# Designing a nanobody against a DUF1653 domain-containing protein

The target is a DUF1653 domain-containing protein from Candidatus Nucleicultrix amoebiphila.

Target sequence: MTVSDPEVGSIYYHYRDIKGEKPYIVRCIALREENEEPTVIYEAQYGDRLTWDRRLNDWHAVIELDGQIISRFRKA

Starting nanobody (both chains numbered sequentially): DVQLQESGGGLVQAGGSLRLSCAASGSTGSFYWVGWWRQAPGKEREFVARILGGGRTDLADSVKGRFTISIDSAENTLALQMNRLKPEDTAVYYCFADSVGNYWGQGTQVTVSS

Predicted starting complex, target first:
């Protein structure tokens, strides 16, 4: 069993983006200075190309949708 | 086409311990995380514990200090050590892996008698 962080440089889609119209690129995994909590830094490849942060636990949140459990983000 | 198989469930008295194991087979790449969910009769599935990249762990508040999750590198299995078990821990325990797709084991029954 091998477990790894989101891949830097790879494209991901939010679970609500069924058609894959709003791609995000993971730019890095950063640590919060105050507590070393890992944070995913990702950049929209649409619109104003905003850069976002999200805690790693929240990035990997699991969503119940139509009786299925799916991931908040899926890799392209 | 990953297949997950749980083992180690059973009947135990309150205050006792059990160790659950989960083996993965089939075409396996890297997972985003692996972990355990449980479901008691008449209740919705409940998150129990998971391992993320870098060996990071995340446990539900209801099991913190009692349960420990680990990967046994020698056996290549996910393990859940459950200590100081309570009747409210009674449930079917499911191994879960998050990757490109989501994979579920068939479940193993844990019954804690008072």
């Amino acid at each position: 069993m091998t477990v790894s962080d989101p891949e830097v440089g790879s494209i991901y889609y939010h679970y609500r983006d069924i058609k894959g119209e709003k791609p995000y690129i993971v730019r890095c995994i950063a640590l919060r200075e105050e507590n070393e909590e890992p944070t995913v830094i990702y950049e929209a490849q649409y619109g104003d190309r905003l850069t976002w942060d999200r805690r790693l636990n929240d990035w990997h949140a699991v969503i119940e949708l139509d009786g299925q459990i799916i991931s908040r983000f899926r890799k392209a | 086409d990953v297949q997950l198989q749980e083992s180690g469930g059973g009947l135990v008295q309150a205050g006792g311990s059990l160790r659950l194991s989960c083996a993965a087979s089939g075409s396996t790449g890297s997972f985003y995380w692996v972990g355990w969910w449980r479901q008691a009769p008449g209740k919705e599935r409940e998150f129990v514990a998971r391992i993320l990249g870098g060996g990071r762990t995340d446990l539900a508040d209801s099991v913190k200090g009692r349960f420990t999750i680990s990967i046994d590198s020698a056996e290549n299995t996910l393990a859940l050590q459950m200590n100081r078990l309570k009747p409210e821990d009674t449930a079917v325990y499911y191994c879960f892996a998050d990757s490109v797709g989501n994979y579920w084991g068939q479940g193993t029954q844990v019954t804690v008698s008072s």

All structures and binding effects here are computed by a model, not measured.

## Round 1: V100N

The binder's Val100, in CDR3, has no steady contact with the target. What does a polar amide do here?

Result: V100N is predicted to boost binding greatly and becomes the reference, the design that later substitutions build on. Asn100 hydrogen-bonds to the backbone of target Lys75, as does binder Tyr32. The amide probably helps by supplying a bond that valine's side chain cannot form.

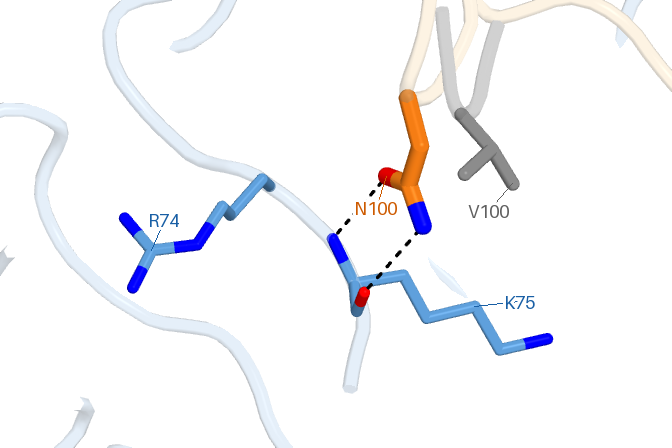
V100N near target Arg74 and Lys75, with the old side chain gray, the new one orange and target residues blue. Only one of the repeated predictions is pictured each time, with dashes for its possible hydrogen bonds; a bond that most other predictions lack is treated as absent in the text.

## Round 2: W33F

In CDR1, binder Trp33 lies against target His60 and Val62. How does a smaller aromatic ring compare?

Result: The variant outperforms the reference in silico and replaces it. Phe33 keeps both contacts, while neighboring Tyr32 trades its bond to target Lys75 for packing against Asp5 and Pro6 and a hydrogen bond to Tyr12. The smaller ring may let the loop settle differently.

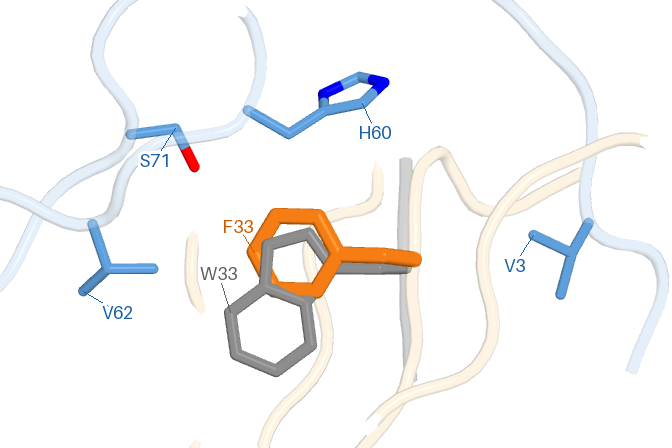
W33F with target Val3, His60, Val62 and Ser71.

## Round 3: L52E and N102Y

Binder Leu52, in CDR2, rests on target His60. Asn102, in CDR3, contacts target Ile70 and hydrogen-bonds to Ser71. What happens with an acid at the first position and a phenol at the second?

Result: This pair scores far below the reference. Glu52 only grazes the target, Tyr102 lies on target Val62 instead of bonding to Ser71, and binder Tyr32 loses the contacts it just gained. Either substitution could be responsible.

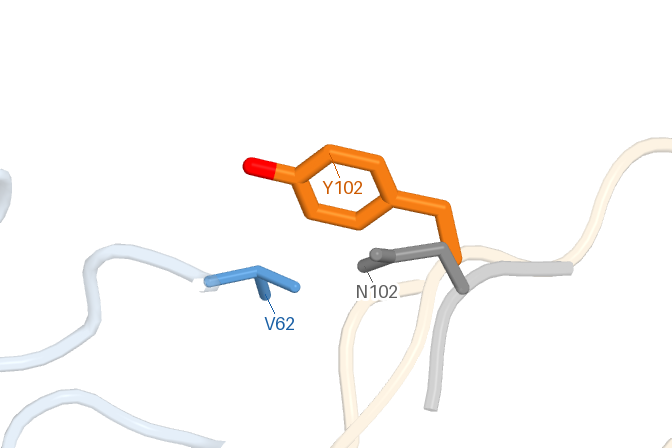
N102Y near target Val62, with the old binder laid onto the new pose.

## Round 4: G54S

Binder Gly54, in CDR2, only brushes target Val3 and Asp5. What is the effect of adding a hydroxyl?

Result: G54S is predicted to diminish binding sharply. Ser54 forms hydrogen bonds to target Asp5, but binder Tyr32 loses its contacts with Asp5, Pro6 and Tyr12. The new bonds may come at Tyr32's expense, or the loop may need glycine's flexibility.

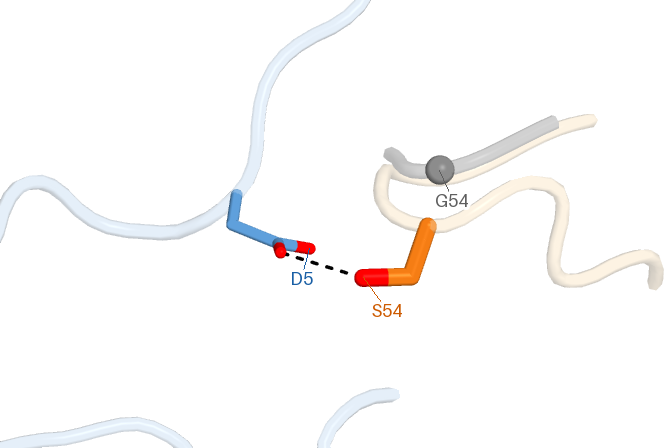
G54S beside target Asp5.

## Round 5: F33G and R56F

Binder Phe33 covers target His60 and Val62. Arg56, in CDR2, forms a salt bridge with target Asp5 and leans on Pro38 and Leu56. What follows when one ring is removed and another replaces the arginine?

Result: The pair is predicted to be tolerated, scoring about level with the reference, which stays. Gly33 hardly reaches the target, Phe56 keeps only the Pro38 contact, and binder Tyr32 leaves target Pro6 and Tyr12. The contacts do not explain why these losses cost so little.

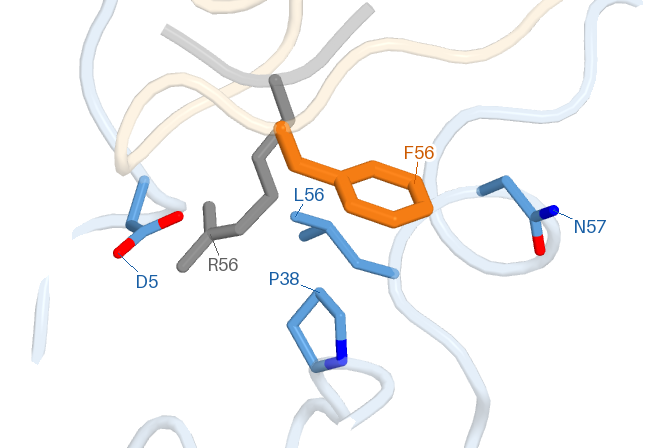
R56F with target Asp5, Pro38, Leu56 and Asn57.

## Round 6: R56E

Binder Arg56 pairs its positive charge with target Asp5. What does reversing that charge do?

Result: The variant is expected to be a much weaker binder. Glu56 still touches target Pro38, but the salt bridge is gone and its carboxylate sits near target Glu37. Repulsion at this acidic patch probably adds to the loss.

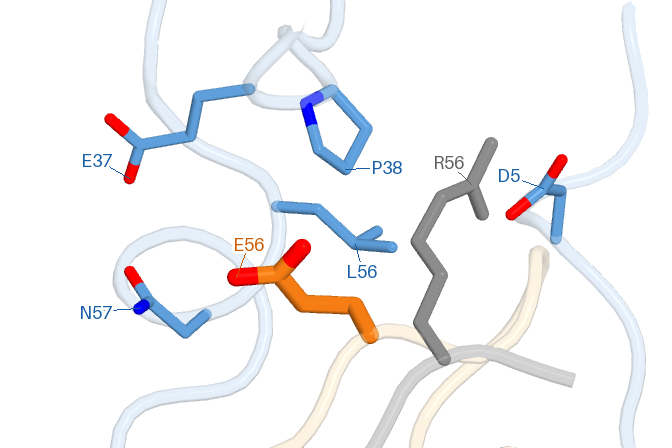
R56E with target Asp5, Glu37, Pro38, Leu56 and Asn57.

## Round 7: L52I

Binder Leu52 sits against target His60. Does it matter where this side chain branches?

Result: L52I underperforms badly in silico. Ile52 keeps His60 and adds target Leu56, so the contacts offer no explanation. Branching closer to the backbone may strain CDR2.

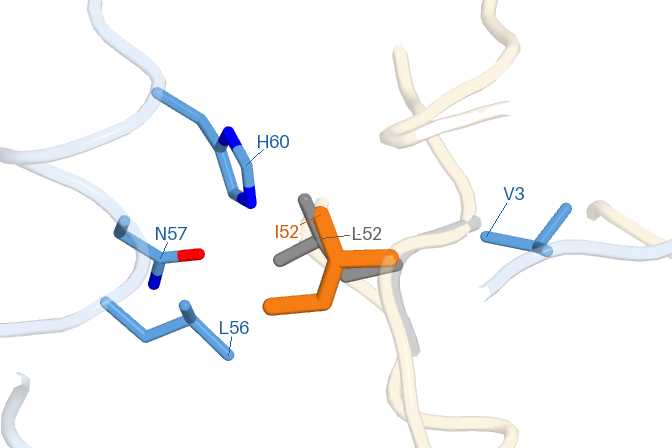
L52I with target Val3, Leu56, Asn57 and His60.

## Round 8: Y32V and L52G

Binder Tyr32 touches target Asp5, Pro6, Tyr12 and His60 and hydrogen-bonds to Tyr12, while binder Leu52 also meets His60. How does the design respond when both shrink?

Result: It scores far below the reference. The model cannot place this binder reliably, so no new contacts can be read. Removing so much packing surface is a plausible cause, though the two effects cannot be separated.

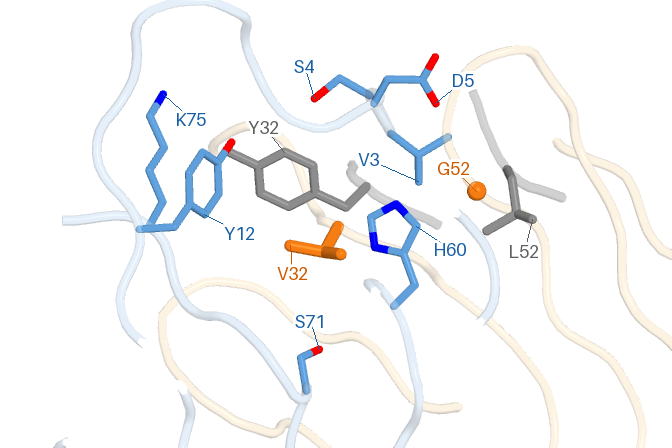
Y32V and L52G, with target residues including Asp5, Tyr12 and His60.

## Round 9: D98N

In CDR3, binder Asp98 hydrogen-bonds to target Ser71. How does its neutral counterpart fare?

Result: D98N is predicted to be damaging. Asn98 bonds to the backbone of target Ile69 instead, and binder Tyr32 moves from target Asp5, Pro6 and Tyr12 toward Ser71, Arg74 and Lys75. The carboxylate may be the better partner for the serine hydroxyl.

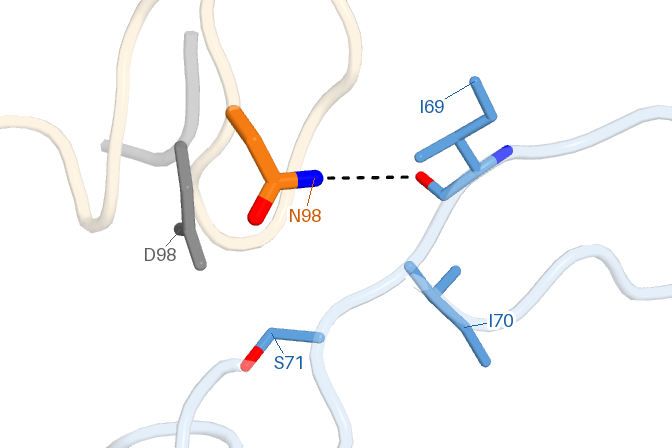
D98N with target Ile69, Ile70 and Ser71.

## Round 10: S30A

In the reference, binder Ser30 of CDR1 makes only glancing contact with target Thr2 and Ser4. Does its hydroxyl matter?

Result: Predicted binding is essentially unchanged, and the reference keeps Ser30. Ala30 skims the same two residues, suggesting that the hydroxyl contributes little.

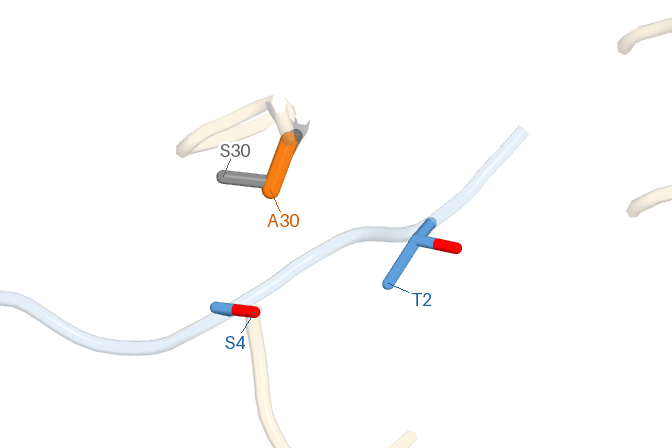
S30A beside target Thr2 and Ser4.

## Round 11: R56S

The long side chain of binder Arg56 reaches target Asp5, Pro38 and Leu56. What happens with a short, neutral one?

Result: A far weaker binder is expected. Ser56 scarcely reaches target Pro38 and makes no salt bridge. Since serine brings no negative charge, repulsion cannot be the only way to lose at this position; the missing charge pair and packing probably matter too.

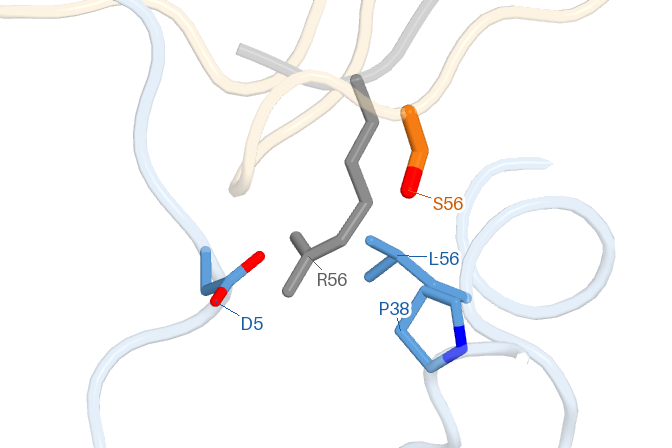
R56S with target Asp5, Pro38 and Leu56.

## Round 12: R56F

Phenylalanine again replaces binder Arg56, the partner of target Asp5, Pro38 and Leu56, this time with Phe33 left in place. What does the substitution do alone?

Result: R56F is predicted to diminish binding steeply. Phe56 contacts only target Pro38, apparently too little to replace arginine, and binder Asn102 loses contact with target Ile70. Comparison with round 5 implies that F33G offsets this penalty, so the two positions seem to depend on each other.

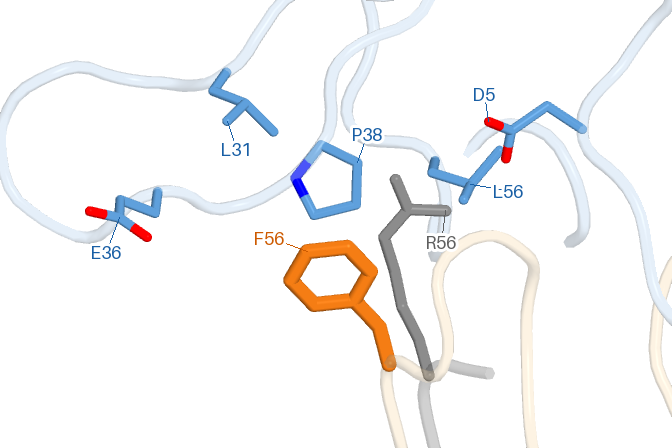
R56F with target residues including Asp5, Glu36, Pro38 and Leu56.

## Round 13: F33H

Binder Phe33 spans target His60 and Val62. How does a more polar ring behave there?

Result: F33H scores below the reference. His33 keeps His60 but loses Val62, perhaps because imidazole suits that nonpolar surface less well. Lost contact alone is an incomplete explanation, since glycine gives up both contacts and is tolerated alongside Phe56.

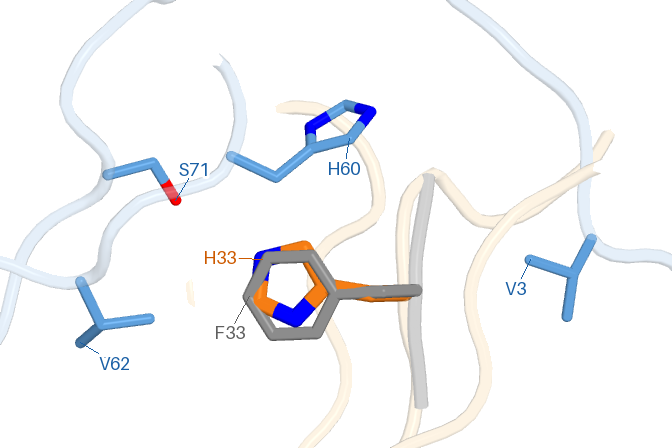
F33H with target Val3, His60, Val62 and Ser71.

## Round 14: S30N and F31N

Binder Ser30 lies loosely by target Thr2 and Ser4. Phe31, also in CDR1, forms backbone-to-backbone hydrogen bonds with those residues and lays its ring on target Met1 and Val3. What do two asparagines do here?

Result: The pair is predicted to be highly damaging. Asn30 remains peripheral. Asn31 keeps the backbone bonds and adds a bond to Thr2, but no longer covers Met1 or Val3. That lost hydrophobic packing is a likely cause, although neither substitution is tested alone.

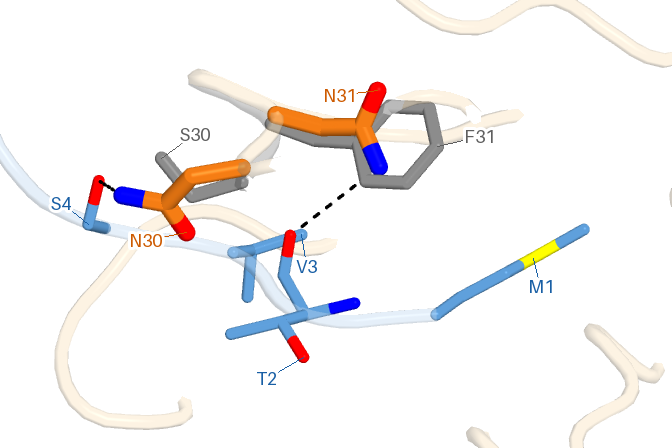
S30N and F31N along target Met1, Thr2, Val3 and Ser4.

## Round 15: F31H and R56W

Binder Phe31 covers target Met1 and Val3, and binder Arg56 engages target Asp5, Pro38 and Leu56. How do histidine and tryptophan fare in their places?

Result: This design underperforms the reference in silico. His31 retains the backbone bonds but not the packing. Trp56 lies on target Glu37 and Pro38, without a salt bridge, and binder Tyr32 shifts toward target Ser71 and Lys75. The loss cannot be assigned to one substitution.

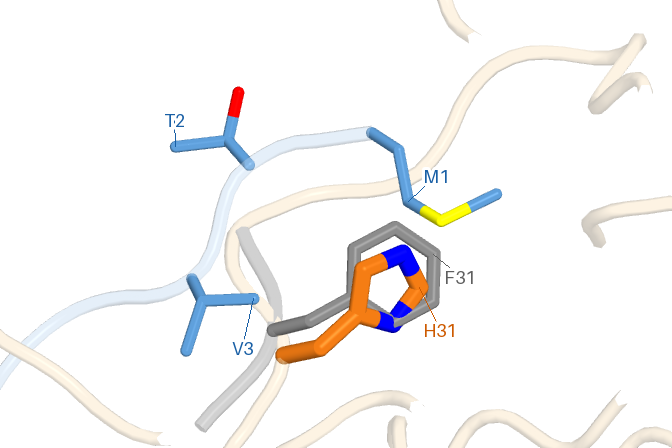
F31H beside target Met1, Thr2 and Val3.

## Round 16: I51Y

Binder Ile51, in CDR2, is only just in contact with target Val3. What does a larger, aromatic side chain do?

Result: I51Y is expected to give a much weaker binder. Tyr51 packs against Val3, but binder Tyr32 loses target Asp5 and binder Phe96 loses target Val62. The bulky ring may disturb the nanobody's own packing and shift nearby contacts.

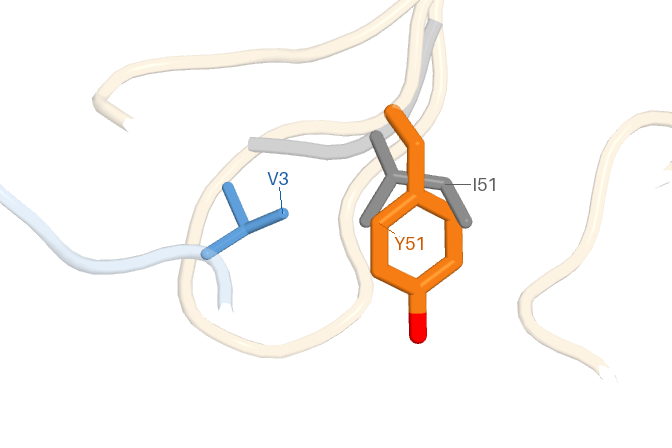
I51Y beside target Val3.

## Round 17: R56W and F96H

Binder Arg56 bridges to target Asp5 and touches Pro38 and Leu56, while Phe96, in CDR3, rests on target Val62. What happens when tryptophan at 56 is paired with histidine at 96?

Result: The combination is predicted to be advantageous and becomes the reference. Trp56 stretches across target Glu36, Glu37 and Pro38, and His96 keeps Val62. Binder Leu52 and Asp58 gain contacts with target Asn57, and binder Glu44 no longer sits near the like charge of target Glu64. Broad indole packing may make up for the salt bridge, but neither substitution can be credited alone.

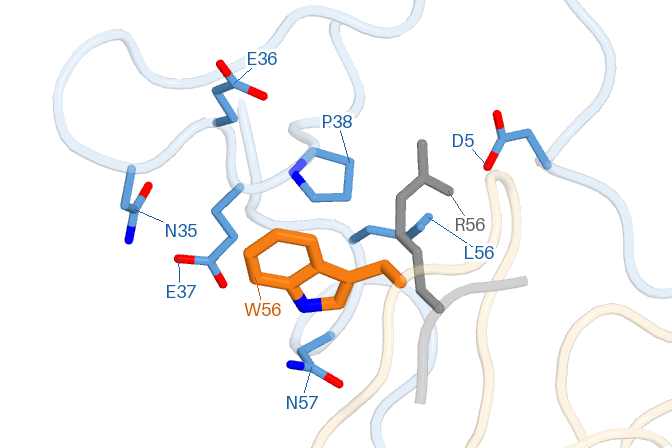
R56W with target residues including Asp5, Glu36, Glu37 and Pro38.

## Round 18: Y32R and G53L

Binder Tyr32 contacts target Asp5, Pro6, Tyr12 and His60. Gly53, in CDR2, lightly touches target Val3, Ser4, Asp5 and Leu56. What do arginine and leucine do in these places?

Result: The variant scores far below the reference and yields no trustworthy binding pose. Arginine may be unable to replace the ring's packing, leucine may crowd a tight space, or both.

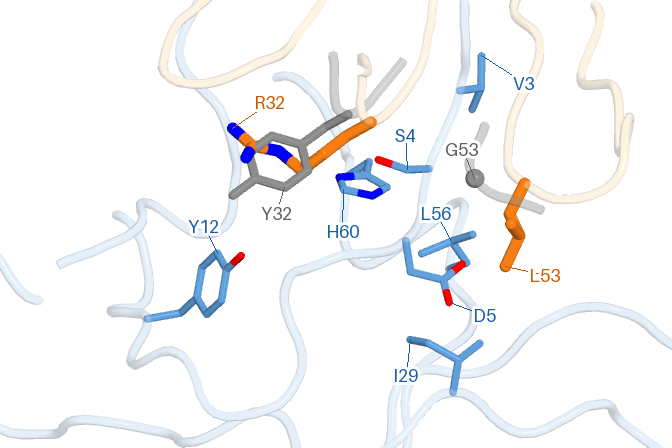
Y32R and G53L, with target residues including Val3, Asp5, Tyr12, Leu56 and His60.

## The final design

The best design overall comes from round 17 and carries W33F, R56W, F96H and V100N. It is predicted to bind far better than the starting nanobody, with a confidently modelled interface.

Final sequence: DVQLQESGGGLVQAGGSLRLSCAASGSTGSFYFVGWWRQAPGKEREFVARILGGGWTDLADSVKGRFTISIDSAENTLALQMNRLKPEDTAVYYCHADSNGNYWGQGTQVTVSS

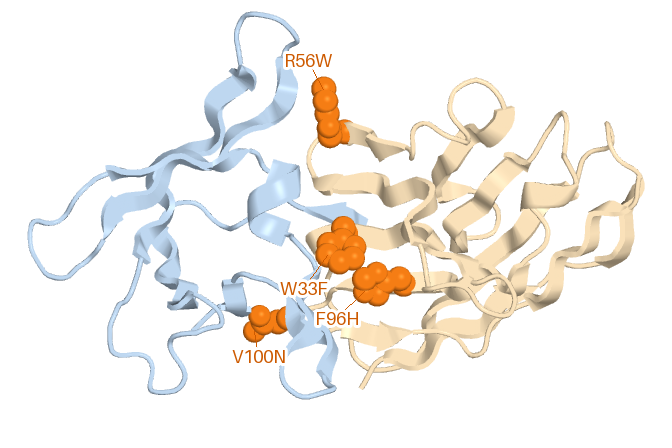
The final complex, with the target pale blue, the binder pale orange and side chains that differ from the start shown as orange spheres.

## What this target wants from a binder

In CDR1, the predictions favor aromatic rings. Phe31 covers target Met1 while its backbone pairs with Thr2 and Ser4, and Tyr32 spans target Asp5, Pro6, Tyr12 and His60. Over target His60 and Val62, phenylalanine at binder position 33 is preferred to tryptophan or histidine. Position 30 accepts serine or alanine.

In CDR2, they favor keeping Ile51, Leu52 against target His60, and the glycines at 53 and 54, though Gly53 is changed only in a pair. Binder position 56 suits either arginine, paired with target Asp5, or tryptophan across Glu36 to Pro38 when His96 accompanies it.

In CDR3, they favor hydrogen-bonding side chains: Asp98 and Asn102 toward target Ser71, and Asn100 toward the backbone of target Lys75.

The predictions argue against glutamate, serine or phenylalanine as lone substitutions at binder position 56, against extra bulk at 51 or 54, and against combinations that remove Phe31 or Tyr32. An added contact is no guarantee of better predicted binding, so each substitution needs judging together with its neighbors.